Mutating a minibinder against Treponema nitrogen regulatory protein P-II

A phenylalanine on a target helix, surrounded by side chains from the binder's sheet, is the landmark of this site. The target is nitrogen regulatory protein P-II from Treponema, and the binder is a 70-residue minibinder. All structures, and all calls of stronger, weaker or unchanged binding, are computed rather than measured.

Target sequence: MMTAYDLIICIVPHDEGEFITKTAVSAGAGGGTVMMGRGTTASGVLHALALGDMPKDIVYILVPAEKKSDVVDAITAASEAKKKKFGVLVTAESAKLLKTGTVSGGGDYMAQKTTHQMITVIANKGYADDIMAAARKAGAGGGTIINARGTATPGDAKFFGMEIVPEKEMIFIIIDSEKLDGVFEAVRTLPCLAEPGSGIAFCTPVGDFTLLGKKS

Starting binder: MSKKAEKFAKIFGNLMLSQIRRNFPEDERVEVEAKIEDNKLYLKIIVGEKKIGPVMEVKKEVFKNLEEES

Predicted complex (target, then binder):
């Protein structure tokens, strides 16, 4: 691969994902995809209380690393035409993240790269409320949940090697890096994640944290 | 399935691998593979003996610049 790619992640209201992908690609992004989820966009995404099923679009954008700043700026500027508290944007740089160490191994991930972390949890369906409750008790503001189905079709079996995989949920929690150790430990030690075969949690340093939408 | 979707999925899978890899010791088995097909994102994650395979609905894909501009 001759181009290094970075990841831009946007969480915006339902049906606004296409606005983000069109803006990003027009500014030079490689491509994007939109998934459906639910969560909260209250002020200060990192500290907001989740209020149930607020529909969201979760947008993943692949961008050549040299174009990341231009694409972030384009999304930010275009989003000023949208309502206040429209959404959130963060970035992850895969190559630099690998050099800063691990969450469990004691790298310098908090001190060197970012003011924010994104915790991703993949767990069996039915545990998202417990995960969010533990995260909030430890200091997180809120999160975004994508429901995922399990494997039941021949195509699924081919890709997963004929195993039946239970339905999953993916949970994204963006927090200040200073809260990472507390929140991540509270989440990853939950019974739904601590036992073998149940699920995983991982964290990613994220940069370029941006609240999207109309300015005051 | 289109070549654009396959390229997006490969790059996305590699980025997900890099994020997950850093969370586990170097000698831990970590594998990630992604596929986009029929408006679904398939994600196969292996960490040690755990096999996690969510399938998520995708409502929009745009792959224009992944085909390398001439």
């Amino acid at each position: 691969m001759m181009t290094a790619y970075d990841l831009i992640i946007c969480i915006v209201p339902h049906d606004e994902g296409e606005f983000i992908t069109k803006t990003a690609v027009s500014a030079g992004a490689g491509g994007g995809t939109v998934m459906m989820g639910r969560g909260t966009t209250a002020s200060g995404v990192l500290h907001a209380l989740a209020l149930g099923d607020m529909p969201k679009d979760i947008v993943y954008i692949l961008v050549p690393a040299e174009k990341k700043s231009d694409v972030v700026d384009a999304i930010t500027a275009a989003s000023e035409a949208k309502k206040k508290k429209f959404g959130v944007l963060v970035t992850a740089e895969s190559a630099k993240l690998l050099k800063t160490g691990t969450v469990s191994g004691g790298g310098d991930y908090m001190a060197q790269k970012t003011t924010h972390q994104m915790i991703t949890v993949i767990a069996n369906k039915g545990y998202a409320d417990d995960i969010m409750a533990a995260a909030r008790k430890a200091g997180a503001g809120g999160g975004t949940i994508i429901n995922a189905r399990g494997t039941a079709t021949p195509g699924d079996a081919k890709f997963f090697g004929m195993e039946i995989v239970p339905e999953k949920e993916m949970i994204f929690i963006i927090i200040d890096s200073e809260k990472l150790d507390g929140v991540f430990e509270a989440v990853r030690t939950l019974p739904c994640l601590a036992e073998p075969g149940s699920g995983i949690a991982f964290c990613t340093p994220v940069g370029d944290f941006t609240l999207l939408g109309k300015k005051s | 399935m289109s070549k654009k979707a396959e390229k997006f999925a490969k790059i996305f899978g590699n980025l997900m691998l890099s994020q997950i890899r850093r969370n586990f010791p170097e000698d831990e088995r970590v594998e990630v593979e992604a596929k986009i097909e029929d408006n679904k994102l398939y994600l196969k994650i292996i960490v040690g003996e755990k096999k996690i395979g969510p399938v998520m609905e995708v409502k929009k894909e745009v792959f224009k610049n992944l085909e390398e501009e001439s």

That landmark is target Phe159. Elsewhere, the binder's first helix runs from target Leu62 to Phe202, its third strand makes a backbone hydrogen bond with target Arg149, and its fourth strand pairs with target Gly32 and Val34. Each step mutates the baseline, meaning the best binder so far.

Step 1 changes asparagine 23 to glutamate, tyrosine 42 to leucine, lysine 44 to isoleucine and methionine 56 to alanine. Following these mutations, the complex shows severely impaired predicted binding. Second-strand positions 42 and 44 let go of target Phe159 and Phe160, helix position 23 loses its hydrogen bond to the target Cys203 backbone, and Ala56 leaves the hydrophobic patch around target Met170. The pose also changes, so no single loss can be blamed.

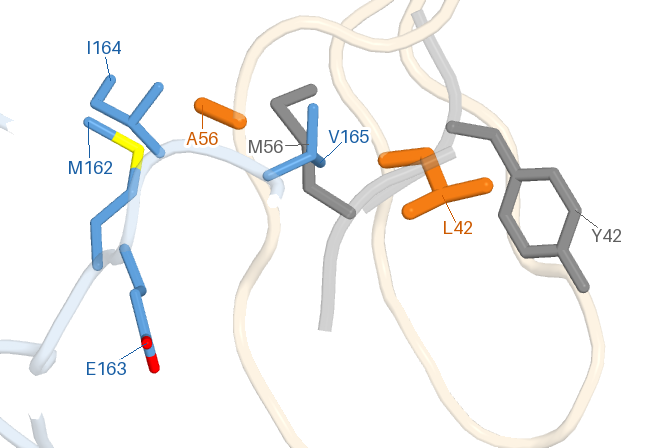
Methionine 56 to alanine and tyrosine 42 to leucine near target Met162 to Val165, with the old binder laid onto the new pose (old side chains gray, new orange, target blue). In every panel, a dashed line is a polar contact in that particular model; a bond that most other predictions lack is treated as absent in the text.

Step 2 tests leucine 15 to arginine, valine 58 to asparagine and lysine 60 to tryptophan. The computed verdict is a large loss. The variant cannot be placed reliably, so its contacts are unknown. Plausible causes are a charge at helix position 15, which lay against target Ser94, and removal of the fourth strand's salt bridge to target Glu18.

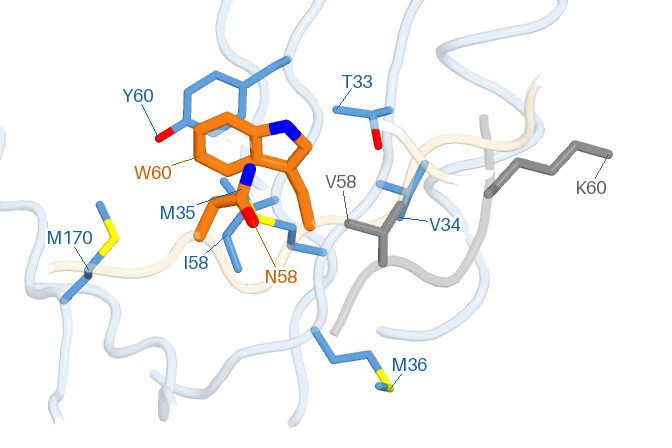
Lysine 60 to tryptophan and valine 58 to asparagine, laid onto the earlier pose near target Thr33 to Met36.

Step 3 changes phenylalanine 12 to leucine, glutamate 61 to glycine and valine 62 to isoleucine. The predicted consequence is strengthened binding. On the helix, Leu12 keeps target Tyr60 and adds Leu7. On the fourth strand, Ile62 extends from target Val25 to Thr21 and Lys22, while position 61 stays marginal. Better hydrophobic fit may explain the gain, though no mutation is isolated. All three enter the baseline.

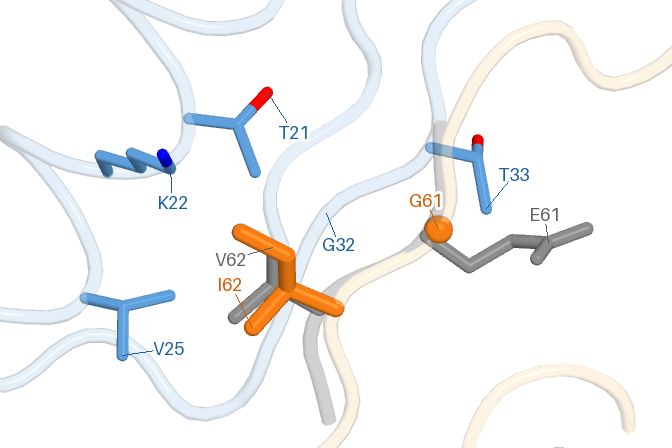
Valine 62 to isoleucine and glutamate 61 to glycine, with target Thr21, Lys22, Val25 and Thr33.

Step 4 changes methionine 56 to leucine. Put simply, the binder is expected to stick about as before. This third-strand residue keeps target Met35, Ala148 and Met170 but loses Ile146, and binder Glu57 gains a salt bridge to target Arg149. Leucine seems an adequate hydrophobic substitute, but the baseline stays.

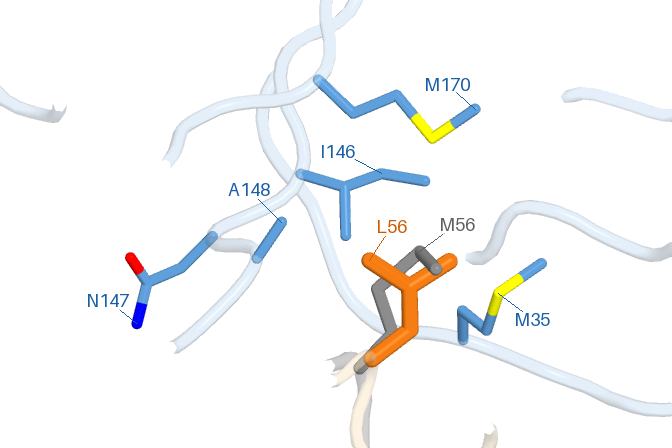
Methionine 56 to leucine, with target Met35, Ile146, Ala148 and Met170.

Step 5 changes phenylalanine 8 to alanine, glutamate 33 to leucine and lysine 60 to arginine. According to the prediction, the variant binds worse than the baseline. The helix's Phe8 ring covered target Gly31, Gly32, Thr33 and Leu62, a surface alanine is too small to span. Leu33 only grazes target Phe159, and Arg60 loses the bridge to target Glu18 despite keeping its charge.

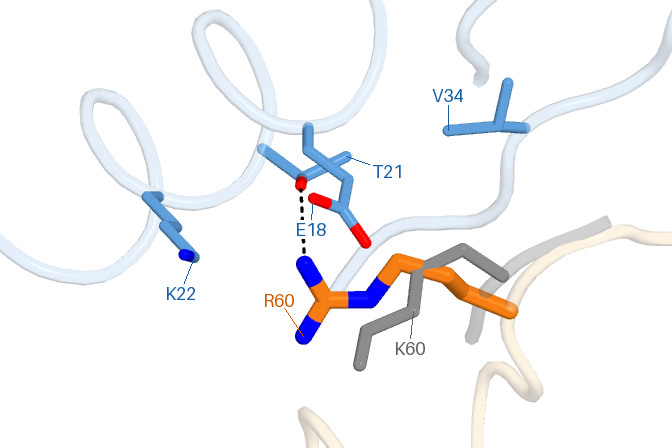
Lysine 60 to arginine, with target Glu18 and Val34.

Step 6 changes arginine 21 to methionine, proline 25 to arginine, isoleucine 62 to valine and leucine 66 to glutamate. Checked in silico, this looks like a major downgrade. No dependable pose emerges. Binder positions 21 and 25 had no lasting target contact, and valine served at 62 originally. Suspicion falls on charging loop position 66, which lay against target Tyr5 and Gly30, although losing the proline could also disturb the fold.

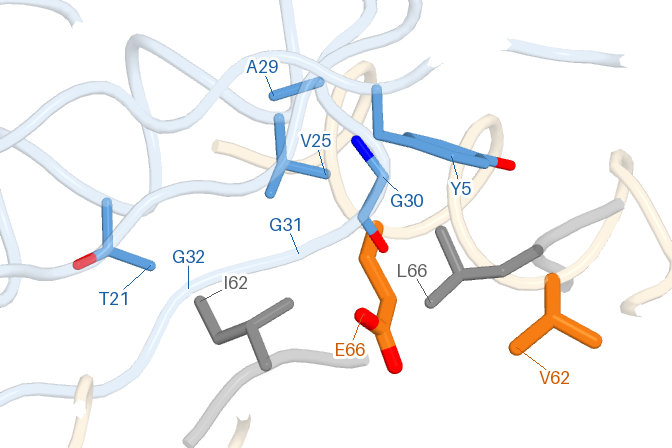
Isoleucine 62 to valine and leucine 66 to glutamate, laid onto the earlier pose near target Tyr5, Val25 and Gly30.

Step 7 changes phenylalanine 8 to valine, glutamate 26 to aspartate, glycine 61 to asparagine and phenylalanine 63 to histidine. The modelled complex then shows much weaker binding. Val8 and His63 only brush the target, whereas both phenylalanines rested on its Thr33. Asn61 hydrogen-bonds to that threonine, apparently too little compensation, and Asp26 stays off the interface.

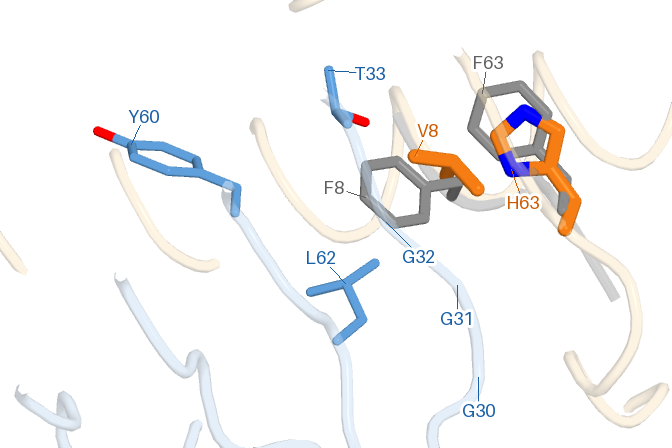
Phenylalanine 8 to valine and phenylalanine 63 to histidine, with target Gly30 to Thr33 and Leu62.

Step 8 tests leucine 15 to isoleucine, asparagine 23 to serine, glycine 61 to proline and glutamate 67 to proline. The computed verdict is neutral. Ile15 trades target Ala95 for Leu7, Ser23 preserves the hydrogen bond to target Cys203, and the prolines meet target Thr33 and Tyr5. Packing lost at target Ile146 and Glu18 may offset the additions. Nothing is carried forward.

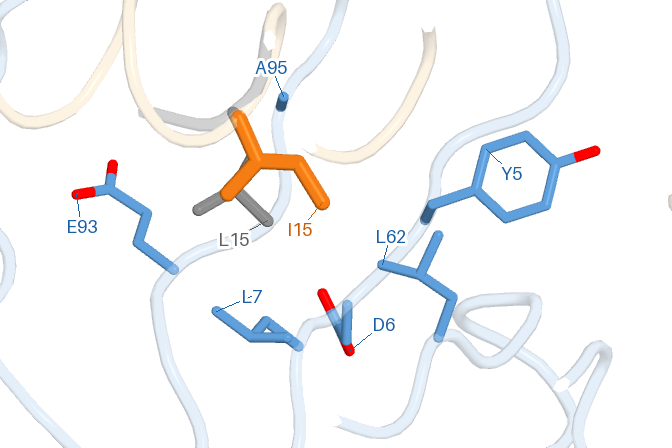
Leucine 15 to isoleucine, with target Leu7, Leu62 and Ala95.

Step 9 changes isoleucine 20 to leucine, glycine 53 to glutamine, phenylalanine 63 to histidine and glutamate 69 to isoleucine. The predicted consequence is weakened binding. Leu20 retains target Phe202, and Ile69 finds target Tyr5 and Pro64. However, His63 swaps packing for a hydrogen bond at target Thr33, Gln53 holds no contact, and binder Lys44 loses target Phe160. These changes may outweigh the new contacts in the tail.

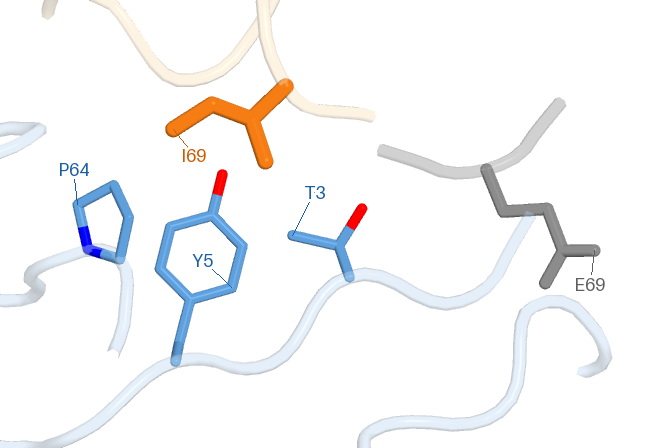
Glutamate 69 to isoleucine near target Thr3, Tyr5 and Pro64, with the old binder laid onto the new pose.

Step 10 changes proline 54 to phenylalanine. In short, the binder is predicted to stick more tightly. The third-strand proline touched target Ile122 and Lys168, and the phenyl ring keeps both while reaching Ala148 and Met170. It probably fills this largely hydrophobic pocket more completely. The gain belongs to this mutation alone, and Phe54 joins the baseline.

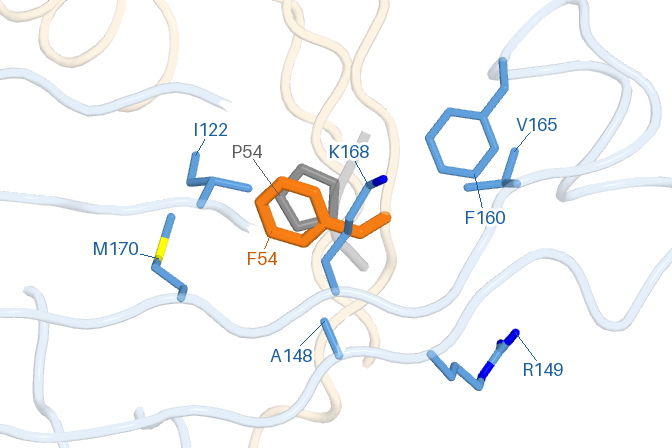
Proline 54 to phenylalanine, with target Ile122, Ala148, Lys168 and Met170.

Step 11 changes leucine 12 to methionine, glutamine 19 to serine, isoleucine 62 to histidine and glutamate 69 to tyrosine. The prediction has this variant binding worse than the baseline. His62 loses target Val25, and the shorter Ser19 keeps its hydrogen bond to target Thr204 but packs less widely. Met12 still meets target Tyr60. Tyr69 gains contacts around target Tyr5, which seemingly cannot make up the difference.

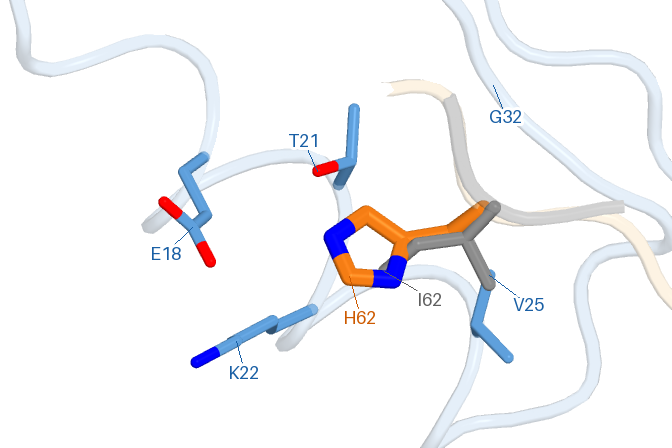
Isoleucine 62 to histidine, with target Thr21, Lys22 and Val25.

Step 12 changes methionine 1 to serine, leucine 15 to isoleucine, methionine 56 to leucine and valine 58 to isoleucine. In silico, this looks like an upgrade. Ile15 adds target Leu7, loop residue 58 shifts from target Val34 to Thr33, and binder Lys60 re-engages target Glu18 and Val34. Leu56 covers less than methionine did, and Ser1 is off the interface. Ile15 and Leu56 appeared earlier in neutral steps, which hints at Ile58 without isolating it. All four are kept.

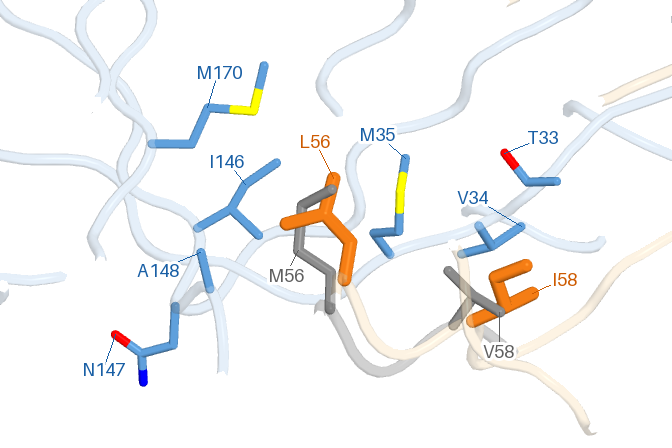
Methionine 56 to leucine and valine 58 to isoleucine, with target Thr33, Val34, Ala148 and Met170.

Step 13 changes isoleucine 52 to valine. After this mutation, predicted binding is essentially unchanged. The smaller third-strand residue keeps target Ile200 and exchanges Gly199 for Ile122 and Lys168. Either branched side chain seems to suit, and the baseline keeps isoleucine.

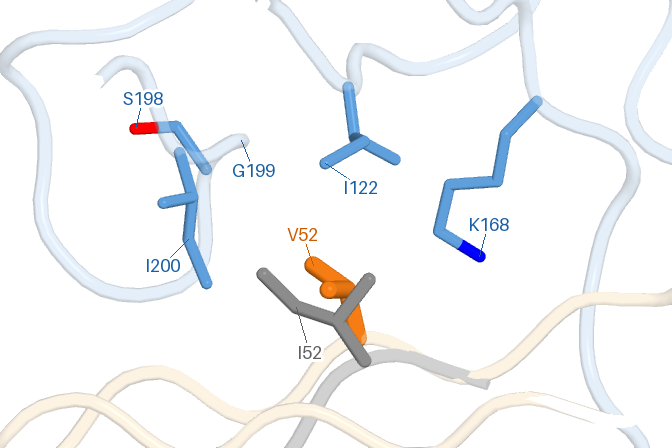
Isoleucine 52 to valine, with target Ile122, Lys168, Gly199 and Ile200.

Step 14 tests glutamate 57 to serine. The computed verdict is neutral, so the baseline stands. The third strand loses its salt bridge to target Arg149, while binder Glu37 forms one with target Lys158. Either the first bridge is worth little or the second compensates.

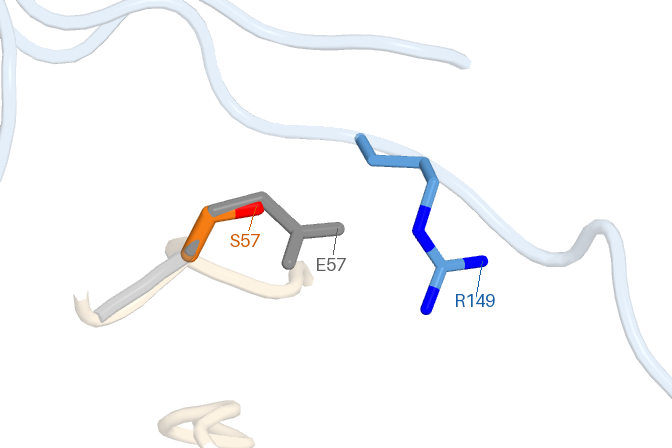
Glutamate 57 to serine, with target Arg149.

Step 15 changes phenylalanine 8 to glutamine, glutamine 19 to valine and lysine 60 to isoleucine. The expected consequence is weaker binding. Gln8 hydrogen-bonds to the target Gly30 backbone but no longer covers Gly31 to Thr33. Ile60 retains its packing and backbone pairing yet cannot form a salt bridge with target Glu18. Val19 keeps its neighbours, making the other two mutations likelier causes.

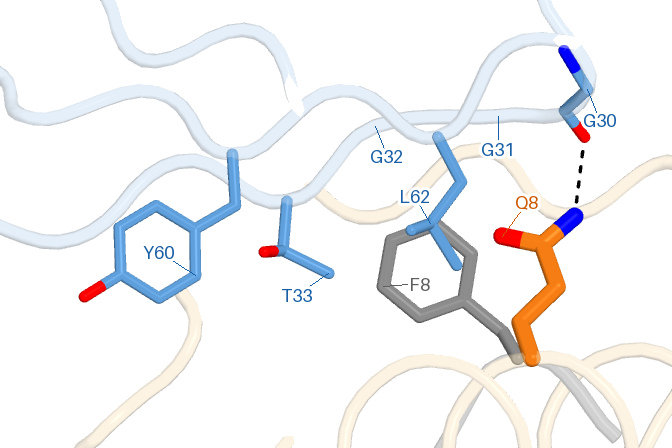
Phenylalanine 8 to glutamine, with target Gly30 to Thr33 and Leu62.

Step 16 changes leucine 43 to valine. Simply put, the modelled binder sticks much as before. Both side chains at this second-strand position only skim target Phe159 and Phe160, so little seems to be at stake. Leucine stays.

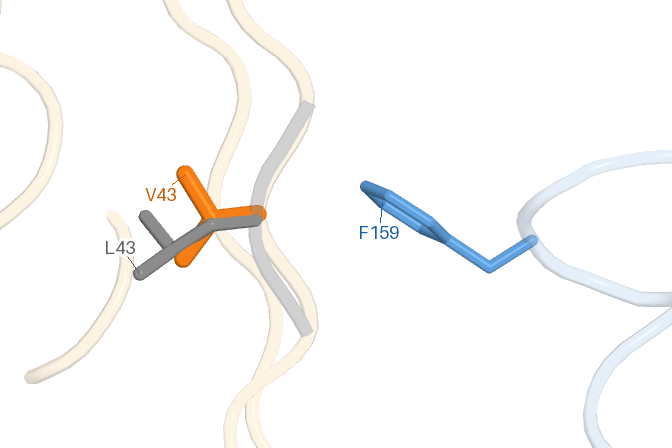
Leucine 43 to valine, with target Phe159.

Step 17 changes leucine 12 to phenylalanine, isoleucine 15 to leucine, phenylalanine 54 to glutamate and isoleucine 58 to valine. By prediction, the variant binds worse than the baseline. Glu54 keeps only target Lys168, abandoning Ile122, Ala148 and Met170. A carboxylate probably suits that pocket poorly, but the other three mutations undo previously adopted changes and may share the blame.

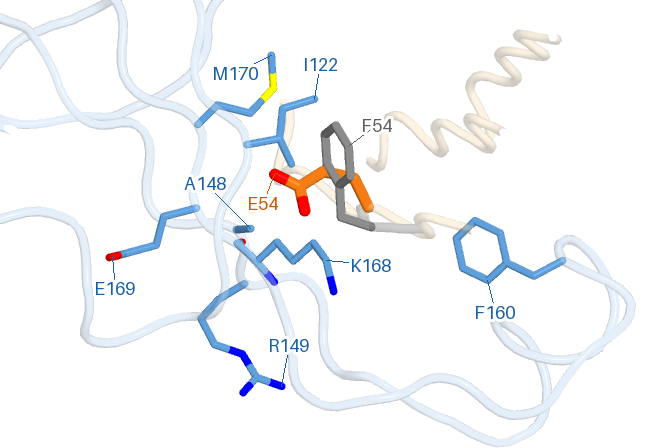
Phenylalanine 54 to glutamate, with target Ile122, Ala148, Lys168 and Met170.

Step 18 changes glycine 53 to phenylalanine. Checked computationally, it looks like a wash. The new third-strand ring lies against target Phe160 and Val165, but binder Glu33 and Lys44 stop packing against target Phe159. The exchange appears even, and the mutation is not kept.

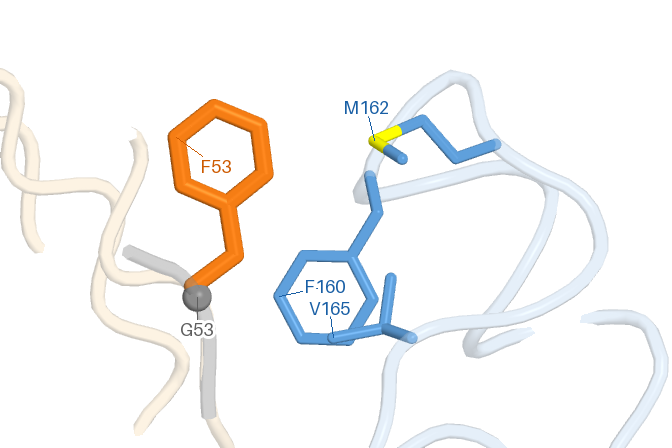
Glycine 53 to phenylalanine, with target Phe160, Met162 and Val165.

The best design is the baseline from step 12, carrying Ser1, Leu12, Ile15, Phe54, Leu56, Ile58, Gly61 and Ile62. It is predicted to bind far better than the start, with a confidently modelled interface.

Final binder: SSKKAEKFAKILGNIMLSQIRRNFPEDERVEVEAKIEDNKLYLKIIVGEKKIGFVLEIKKGIFKNLEEES

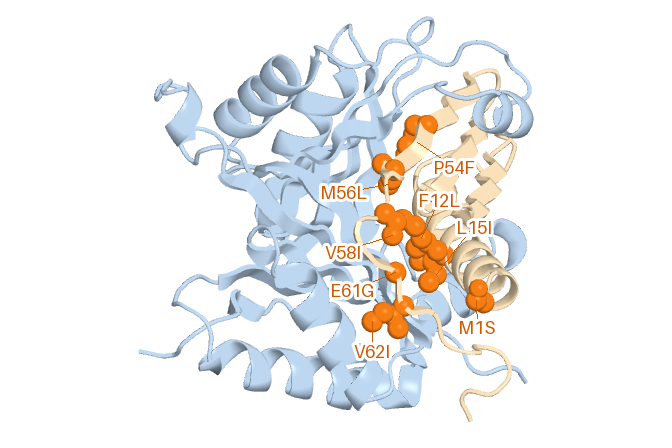
The final complex, with the target pale blue, the binder pale orange and side chains that differ from the start as orange spheres.

Against this target, the predictions favor backbone pairing with the target's strands, supported by well-fitted hydrophobic side chains. The clearest preference is for phenylalanine at binder position 54, against target Ile122, Ala148 and Met170, with leucine or methionine beside it at 56. Grouped mutations suggest, less certainly, an aromatic ring at 8 over target Gly31 and Gly32, phenylalanine at 63, aliphatic residues at 12, 15, 58, 62 and 66, and lysine at 60 facing target Glu18. They also favor keeping binder Tyr42 and Lys44 against target Phe159, and a side chain at 23 that can donate a hydrogen bond to the target Cys203 backbone.

Binder positions 43, 52, 53 and 57 tolerate the single substitutions tried without predicted benefit. The predictions disfavor variants that remove the rings at 8, 42 or 63, replace Lys60, or put charge at the hydrophobic positions 15, 54 and 66.